# Side-chain swaps in a minibinder against a Bifidobacterium tRNA methyltransferase

The target is a putative tRNA (cytidine(34)-2'-O)-methyltransferase from Bifidobacterium.

Target sequence: MTNEERALEAQGAEAAQTATRNAEAKVEKMFEYGYRKSNYGPDELVTDAHGNPISVVDAMLSAEDAAKAETSTPHLCYYSPRIPGNTGSAIRLCAVTGTILHLVEPLGFNLRDTKLRRAGLDYHDMAHVVLHPDFDNLVQSMPNSRIIAFTAHATKLYTEIEYKPTDILLFGPEPGDIPDPMDIMAGPHVAEQVRLPMRPSLRSLNLTNCASIAIYEAWRQLNFIGGK

Starting binder sequence: MSQKVMELEVLFEMVLRSNSRMIAFKAAAIVETLKEVKEDKSNPEEAEGAKAYIRANLPKLEKKMKSGPYRLQLARLIDDLEEFLK

Folding the sequences together gives this model.
């Protein structure tokens, strides 16, 4: 190899290293930008139980702890939710009912979205929320739980299930550009499919209104344990 | 090869290898890089280099979207890439 060829290789290696450093720095900048747009921006980080600042995502419950938890209601799961306001309302619902909320990515919004902030959520609300990278992770992390899918296609009414605190009440994403995820909602990991009864209509019920009805029916069957 | 096109290549590979929620920020970094390339009118060959790279590698991204998680984030990125190619 000539000296000239060696110098060109060194220049190429330096350019590649610079491109990598710049790419990594830009990803970090995008992460910080998204963090600032969240309900808990850099100057308003939530604090853990010891007073240390943590991100909203780091305040969330781990899947391992969710699996060990003893709750007064079944768990709630939103598969790939798209509207931040519905998820914000579900987080509040779960906080006041003592319910663990599972969110299965991909989400149609950033968890640091300001619309979640408008729901008035804080660290204590997020401590009951579990984030899963995919549906398989939910299934694997909750091996002792029965998954009950709420879908308009079901023939069984939601009141025909005898609910257990270990059950996971699964709801699909809001209607949108992407087809109904029936490969999940009617898939091999779903033990039961149930529906809420409704009058014939062109309108559908809001996702979190459906979840609220389901959770309160299950809690009623469990004698509102932990409630006033 | 221009520095911005090299950065795009690194970012694209980061997205292709990612299986975590960080994929959204990696995708945002691609879009930001393309905005910078488009806004720099003094370097038109850089925009053409970026377009050539995207055309050659967009099928890999489409395959990742169909076979894995974060489909909505990847679909949004693909839409932004196709708009840049126009």
């Amino acid at each position: 190899m000539t000296n000239e060829e060696r110098a060109l290789e060194a220049q190429g290696a330096e350019a590649a290293q610079t491109a990598t450093r710049n790419a990594e720095a830009k990803v970090e900048k995008m992460f910080e930008y998204g963090y600032r747009k969240s309900n808990y921006g850099p100057d308003e980080l939530v604090t853990d139980a010891h007073g240390n600042p943590i991100s909203v995502v780091d305040a969330m419950l781990s899947a391992e702890d969710a699996a060990k938890a003893e709750t007064s209601t079944p768990h709630l799961c939103y598969y790939s939710p798209r509207i931040p306001g519905n998820t914000g309302s579900a987080i509040r619902l779960c906080a006041v009912t003592g319910t663990i909320l599972h969110l299965v990515e991909p989400l149609g919004f950033n968890l640091r979205d300001t619309k979640l902030r408008r729901a008035g959520l804080d660290y204590h609300d997020m401590a009951h929320v579990v984030l899963h990278p995919d549906f398989d992770n939910l299934v694997q992390s909750m091996p002792n739980s029965r998954i009950i899918a709420f879908t308009a296609h079901a023939t069984k009414l939601y009141t025909e299930i005898e609910y257990k605190p270990t059950d996971i009440l699964l709801f699909g994403p809001e209607p949108g550009d992407i087809p109904d995820p029936m490969d999940i909602m009617a898939g091999p990991h779903v033990a039961e499919q149930v529906r809420l009864p409704m009058r014939p209509s062109l309108r559908s019920l809001n996702l979190t209104n459906c979840a609220s009805i389901a959770i309160y029916e299950a809690w009623r069957q469990l004698n509102f344990i932990g409630g006033k | 090869m221009s520095q911005k096109v090299m950065e795009l290549e690194v970012l694209f590979e980061m997205v292709l290898r990612s299986n975590s929620r960080m994929i959204a920020f990696k995708a945002a970094a691609i879009v930001e890089t393309l905005k910078e390339v488009k806004e720099d009118k003094s370097n038109p060959e850089e925009a053409e280099g970026a377009k050539a790279y995207i055309r050659a590698n967009l099928p890999k991204l489409e395959k990742k979207m169909k076979s894995g998680p974060y489909r909505l984030q990847l679909a949004r990125l693909i839409d932004d890439l196709e708009e840049f190619l126009k």

All structures and binding effects described here are predicted, not measured.

## T33V + L72M

Binder Thr33, on helix 2, hydrogen-bonds to target Lys26, while Leu72, on helix 4, grazes target Arg82, Pro106 and Gly108. Relative to the parent (the best design so far, here the starting one), this candidate is predicted to bind about the same.

In a shifted pose, Val33 rests against target Lys26, binder Glu32 stops doing so, and Met72 has no stable partner. Packing may make up for the lost hydrogen bond. Neither swap is kept.

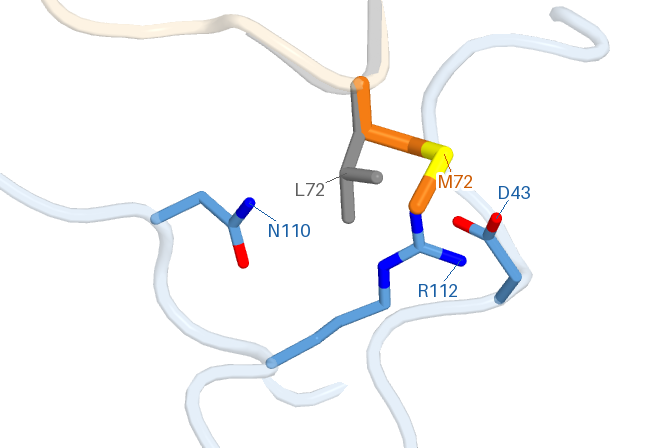
L72M near target Asp43, Asn110 and Arg112, with the old side chain gray, the new one orange and target residues blue. Only one of the repeated predictions is pictured each time, with dashes for its possible hydrogen bonds; the discussion ignores those that don't recur across predictions.

## M6F + E7Y + R71N

On binder helix 1, Met6 lies against target Ala15 and Ala16, and Glu7 touches target Ala19, hydrogen-bonds to Asn22 and forms a salt bridge with Lys26. Binder Arg71 contacts target Ile178. With the parent as the baseline, these swaps sharply lower predicted affinity.

No reliable pose emerges. Losing the glutamate's polar bonds while crowding aromatic rings against the target helix is a plausible cause.

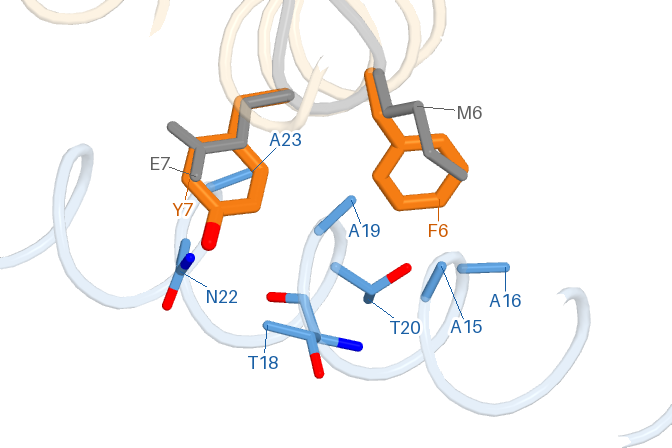
M6F and E7Y, overlaid on the parent's pose, beside target Ala15, Ala16, Ala19 and Asn22.

## R21L + M22F + E32D

On binder helix 2, Arg21 brushes target Glu105, Met22 meets target Phe31, and Glu32 lies against target Lys26 and Met30. Once the swaps are introduced, the modelled interaction persists at about the same strength.

The binder sits differently: Leu21 reaches target Gly98 and His128, Phe22 meets target Phe31 and Gly98, and Asp32 forms a salt bridge with target Lys26 while still touching Met30. The new arrangement seems an even trade, and the parent stays.

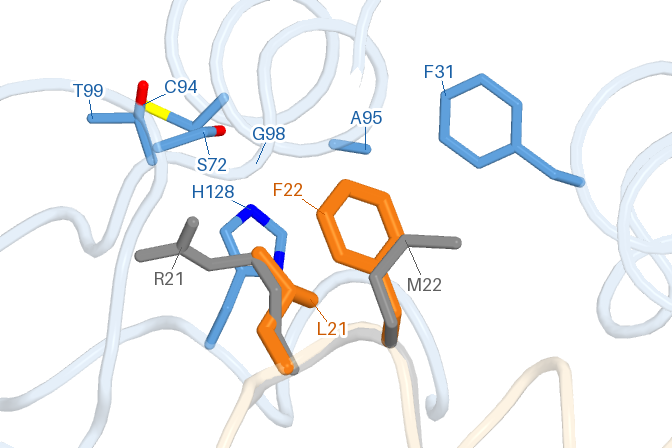
R21L and M22F near target Phe31, Gly98 and His128.

## L11E + K26R + E32D

Binder Leu11 touches target Ala23, the binder's own Lys26 touches target Val27, and Glu32 contacts target Lys26 and Met30. Relative to the parent, this candidate is expected to bind far worse.

It cannot be placed with confidence. E32D is tolerated in the previous candidate and K26R preserves charge, so suspicion falls on L11E, which puts a carboxylate at a nonpolar contact.

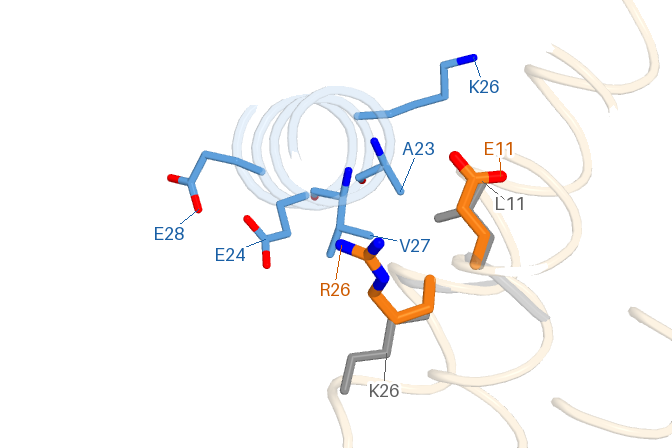
L11E and K26R, overlaid on the parent's pose, near target Ala23, Glu24 and Val27.

## R21W + F25Y

Binder Arg21 only skims target Glu105, whereas Phe25 packs against target Met30 and Phe31. With the parent as the baseline, this pair raises predicted affinity.

The pose shifts, Trp21 settles against target Ala95 and His128, and Tyr25 keeps the phenylalanine's partners. Binder Tyr70 also picks up target Leu61. Added packing may explain the gain, though neither swap is tested alone. This candidate becomes the parent.

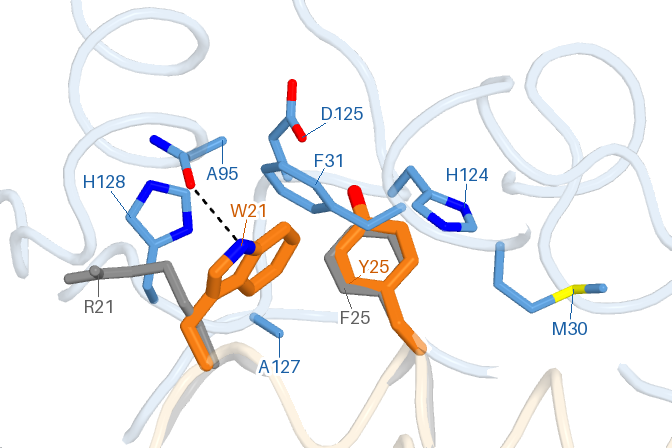
R21W and F25Y among target Met30, Phe31, Ala95 and His128.

## A29V + R76Q

Binder Ala29, on helix 2, sits against target Lys26 and Val27, and Arg76, on helix 4, grazes target Ile54. Once these swaps are introduced, the predicted interaction weakens greatly.

There is no dependable pose to inspect. Alanine lets helices approach closely, so a branched valine may hold them apart, although R76Q could contribute.

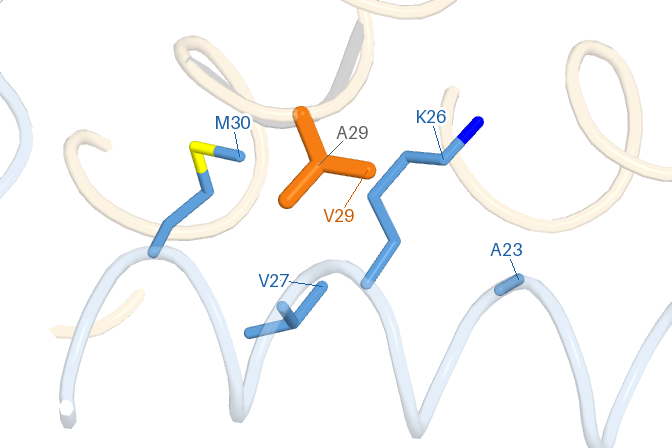
A29V, overlaid on the parent's pose, beside target Lys26, Val27 and Met30.

## L11V + V31Y

Binder Leu11 contacts target Ala23, while Val31, on helix 2, has no lasting contact. Relative to the parent, this candidate is predicted to bind worse.

Val11 still touches target Ala23, and Tyr31 finds no partner. The contacts do not explain the decline.

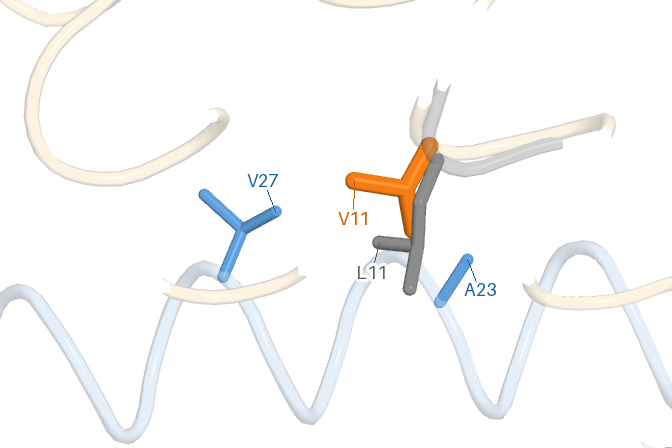
L11V beside target Ala23 and Val27.

## L11F + R76Y

Aromatic rings replace binder Leu11, which touches target Ala23, and Arg76, which brushes target Ile54. With the parent as the baseline, the swaps lower expected affinity.

Phe11 spreads across target Ala23, Lys26 and Val27, Tyr76 reaches target Tyr123, and binder Asn19 gains a backbone hydrogen bond with target Glu70. However, binder Glu7 loses its salt bridge to target Lys26. The ring at position 11 may disturb that pairing, at a cost the added contacts do not repay.

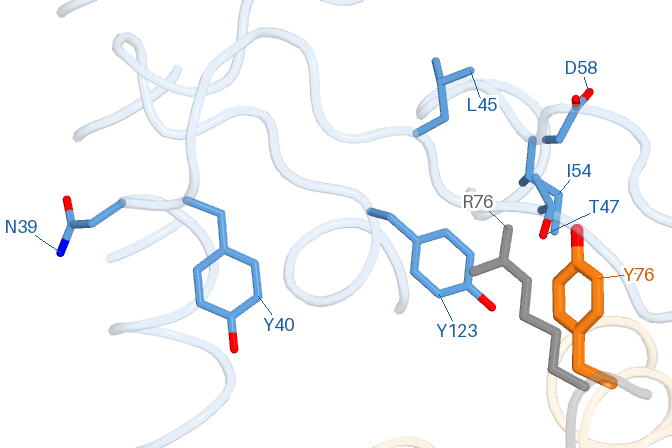
R76Y near target Ile54, Asp58 and Tyr123.

## M6K + Y25E + T33I

Binder Met6 covers target Ala15 and Ala16, Tyr25 covers target Met30 and Phe31, and Thr33 hydrogen-bonds to target Lys26. Once all three are replaced, the computed interaction weakens drastically.

No convincing pose is found. The likeliest problem is placing charges against nonpolar surfaces, where they must shed water with little compensation.

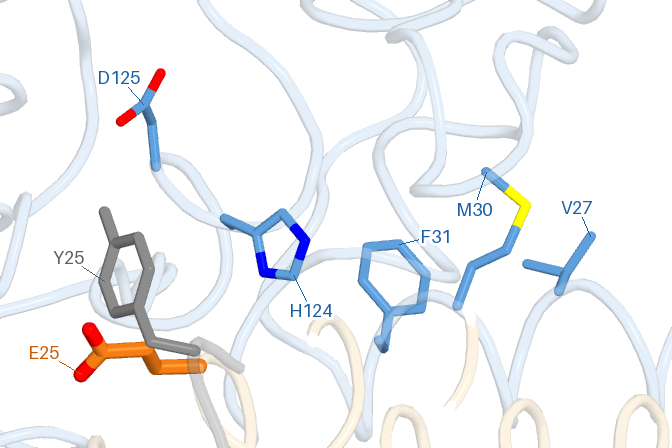
Y25E beside target Val27, Met30 and Phe31.

## M14K + E36W

Binder Met14, on helix 1, leans on target Ala23 and Glu24, and Glu36, on helix 2, forms a salt bridge with target Lys26. Relative to the parent, this candidate is expected to bind much worse.

Its placement is uncertain. Tryptophan cannot keep the salt bridge, and lysine brings charge to a packing position, so either swap could be responsible.

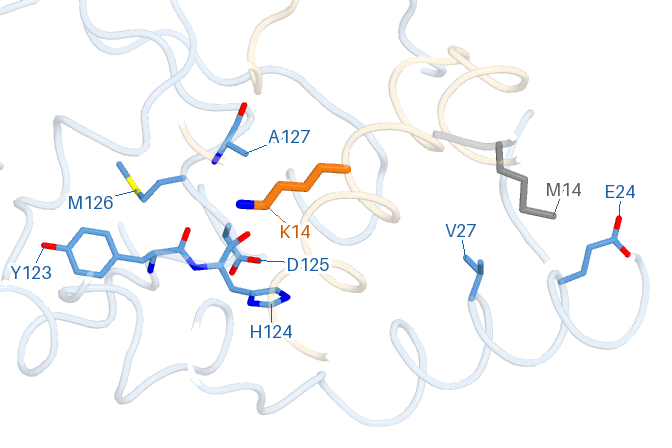
M14K, overlaid on the parent's pose, near target Glu24, Val27 and His124.

## W21R + K63E + R76F

Binder Trp21 rests on target Ala95 and His128, Lys63 on helix 3 has no stable contact, and Arg76 skims target Ile54. With the parent as the baseline, these swaps greatly raise predicted affinity.

In a shifted pose, Phe76 nestles among target Leu116, Arg117, Tyr123 and Met126, with its backbone hydrogen-bonding to Arg117 and Tyr123. The restored Arg21 lies against target Ile100 and Val130 and hydrogen-bonds to the backbone of target Ala127. Glu63 remains unengaged. Binder Ala24 and Tyr25 gain target Ala127, and binder Ala27 gains target Tyr123, while binder Tyr70 leaves target Leu61.

A phenyl ring plausibly suits this largely hydrophobic patch better than arginine, which target Arg117 would repel, but no swap is isolated here. All three carry forward into the new parent.

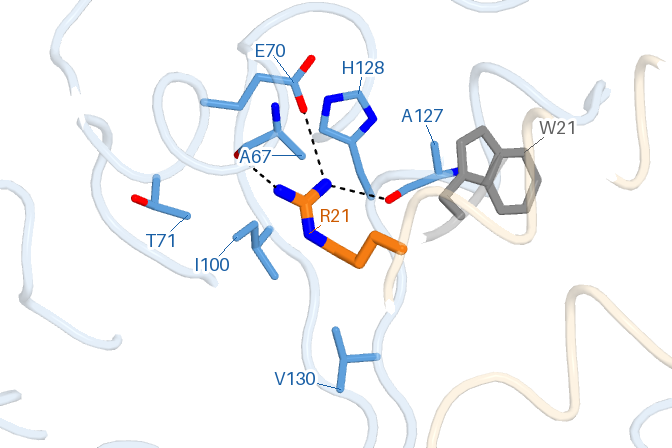
W21R near target Ile100, Ala127, His128 and Val130.

## M14N + A29W

Binder Met14 now only grazes target Ala23, Glu24 and Val27, while Ala29 stays against target Lys26 and Val27. Once the swaps are introduced, the modelled interaction weakens severely.

No trustworthy pose results. With Met14 so lightly engaged, the more likely cause is tryptophan's bulk in a space that fits alanine.

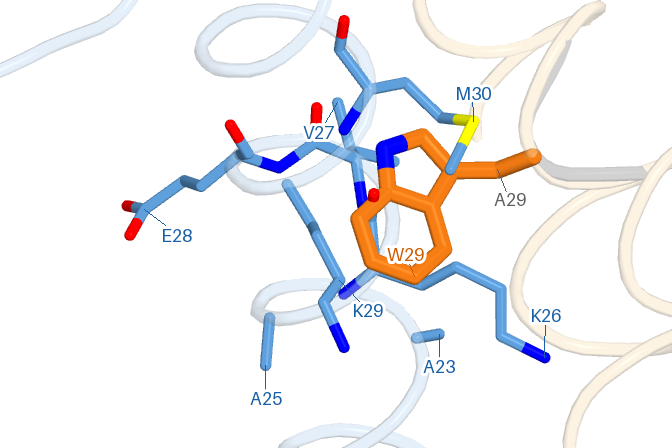
A29W, overlaid on the parent's pose, beside target Lys26, Val27 and Met30.

## Y25F + F76R

Binder Tyr25 contacts target Met30, Phe31, His124 and Ala127, and Phe76 sits among target Leu116, Arg117, Tyr123 and Met126. Both return to their starting residues. Relative to the parent, this candidate is predicted to bind far worse.

The pose shifts, Arg76 has no stable partner, and Phe25 retains only target Met30 and Phe31. Binder Ala24 loses target Ala127, and binder Ala27 and Ala28 lose target Tyr123. This suggests that Phe76, Tyr25 or both hold helix 2 against this part of the target.

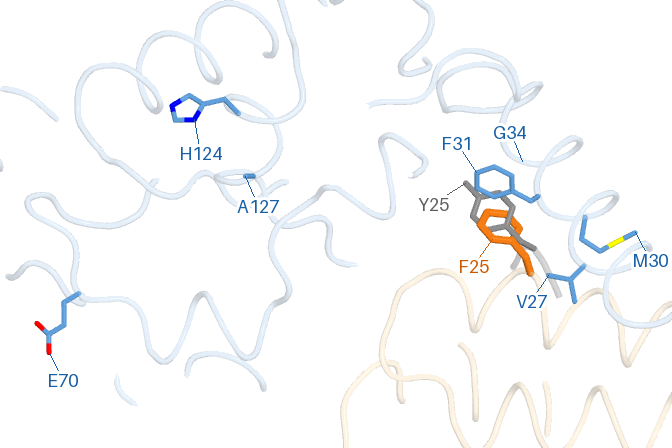
Y25F among target Met30, Phe31, His124 and Ala127.

## Y25E + D79E

Binder Tyr25 spans target Met30, Phe31, His124 and Ala127, while Asp79, on helix 4, forms a salt bridge with target Arg112. With the parent as the baseline, the pair lowers computed affinity steeply.

As with the earlier candidate containing Y25E, no reliable pose emerges. The repetition suggests that glutamate cannot replace the ring, although other swaps accompany it both times.

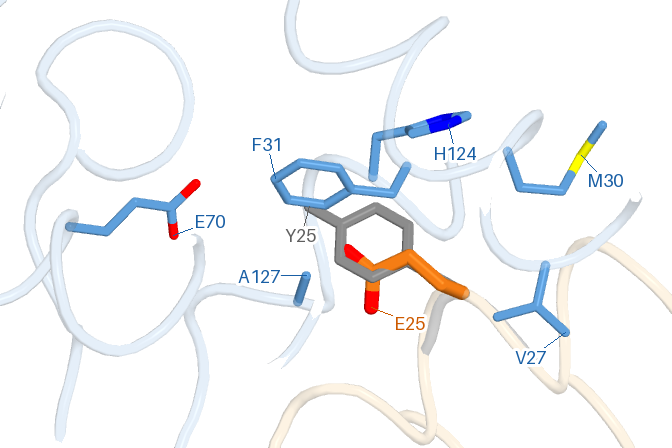
Y25E, overlaid on the parent's pose, among target Met30, Phe31, His124 and Ala127.

## A29L + L77F

Binder Ala29 abuts target Lys26 and Val27, and the backbone of Leu77, on helix 4, hydrogen-bonds to target Tyr123. Once both side chains are enlarged, the predicted interaction becomes far weaker.

The binder cannot be positioned with confidence. Valine, tryptophan and leucine at position 29 all accompany large losses, which points to a size limit without clearing L77F.

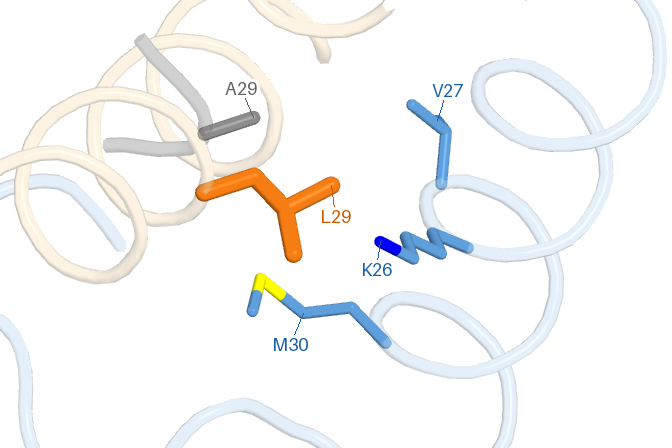
A29L beside target Lys26, Val27 and Met30.

## N19D + I54V + D79S

Binder Asn19, in a loop, and Ile54, on helix 3, make no lasting contact, whereas Asp79 pairs its charge with target Arg112. Relative to the parent, this candidate is expected to bind about the same.

Asp19 and Val54 stay unengaged, and Ser79 hydrogen-bonds to target Arg112. That bond may be an adequate substitute for the salt bridge. The parent is retained.

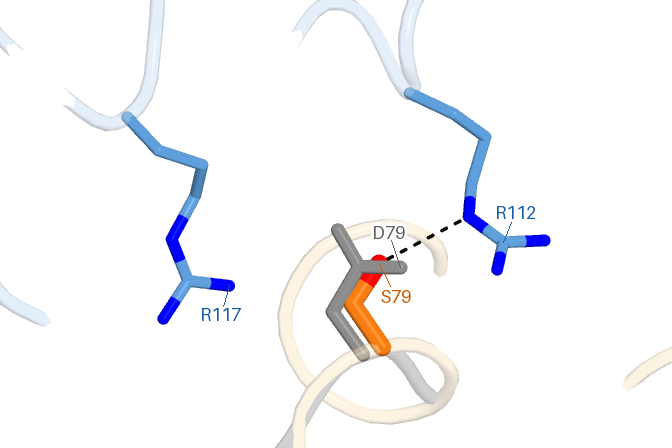
D79S near target Arg112 and Arg117.

## E7A + G68I

Binder Glu7 touches target Ala19, hydrogen-bonds to Asn22 and forms a salt bridge with Lys26. Binder Gly68, in a loop, brushes target Leu131. With the parent as the baseline, these swaps greatly lower expected affinity.

No dependable pose appears. Alanine cannot make the glutamate's polar bonds, and isoleucine may strain a loop shape that glycine allows, so both are plausible causes.

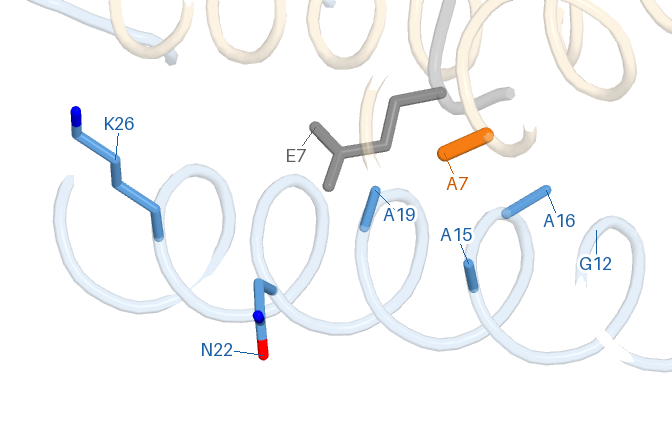
E7A near target Ala19, Asn22 and Lys26.

## A28M + D79E + D80V

Binder Ala28, on helix 2, fits against target Met30 and Tyr123. On helix 4, Asp79 forms a salt bridge with target Arg112, and Asp80 forms one with target Arg117 while hydrogen-bonding to Tyr123. Once the swaps are introduced, the modelled interaction weakens sharply.

In a shifted pose, Met28 keeps only target Met30, and Glu79 and Val80 have no stable partners. Binder Ala24 and Tyr25 lose target Ala127, and binder Ala27 loses target Tyr123. Extra bulk on helix 2 and lost charge pairing on helix 4 may both contribute.

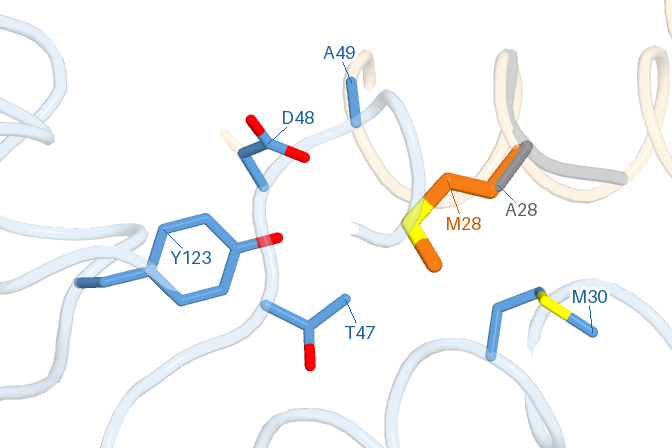
A28M near target Met30 and Tyr123.

## The final design

The best design overall comes from W21R + K63E + R76F. With position 21 back to arginine, it differs from the start by F25Y + K63E + R76F. It is predicted to bind far better than the starting binder, and its interface is modelled with confidence.

Final binder sequence: MSQKVMELEVLFEMVLRSNSRMIAYKAAAIVETLKEVKEDKSNPEEAEGAKAYIRANLPKLEEKMKSGPYRLQLAFLIDDLEEFLK

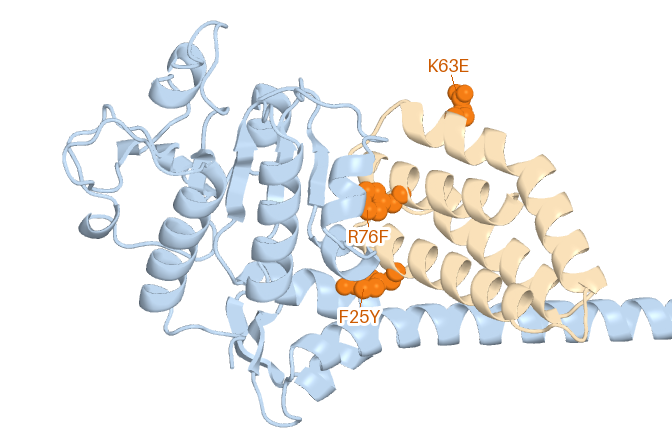
The whole final complex, with the target pale blue, the binder pale orange and the side chains from F25Y + K63E + R76F as orange spheres.

## What this target wants from a binder

The predictions favor aromatic side chains at binder positions 25 and 76: tyrosine spanning target Met30, Phe31, His124 and Ala127, and phenylalanine among target Leu116, Arg117, Tyr123 and Met126. Their individual shares remain unresolved. Small side chains appear to suit helix 2, especially Ala29 and perhaps Ala28, while Leu11 on helix 1 supplies a nonpolar contact with target Ala23.

They also favor acidic partners for the target's basic residues: binder Glu7 and Glu36 for target Lys26, and binder Asp80 for target Arg117. Binder position 79 can meet target Arg112 with aspartate or serine, and positions 32 and 33 tolerate aspartate and valine respectively.

Since every candidate combines swaps, the cautions are inferences. The predictions argue against enlarging binder Ala29, putting glutamate at position 11 or 25, returning position 76 to arginine, or giving up the polar bonds of Glu7.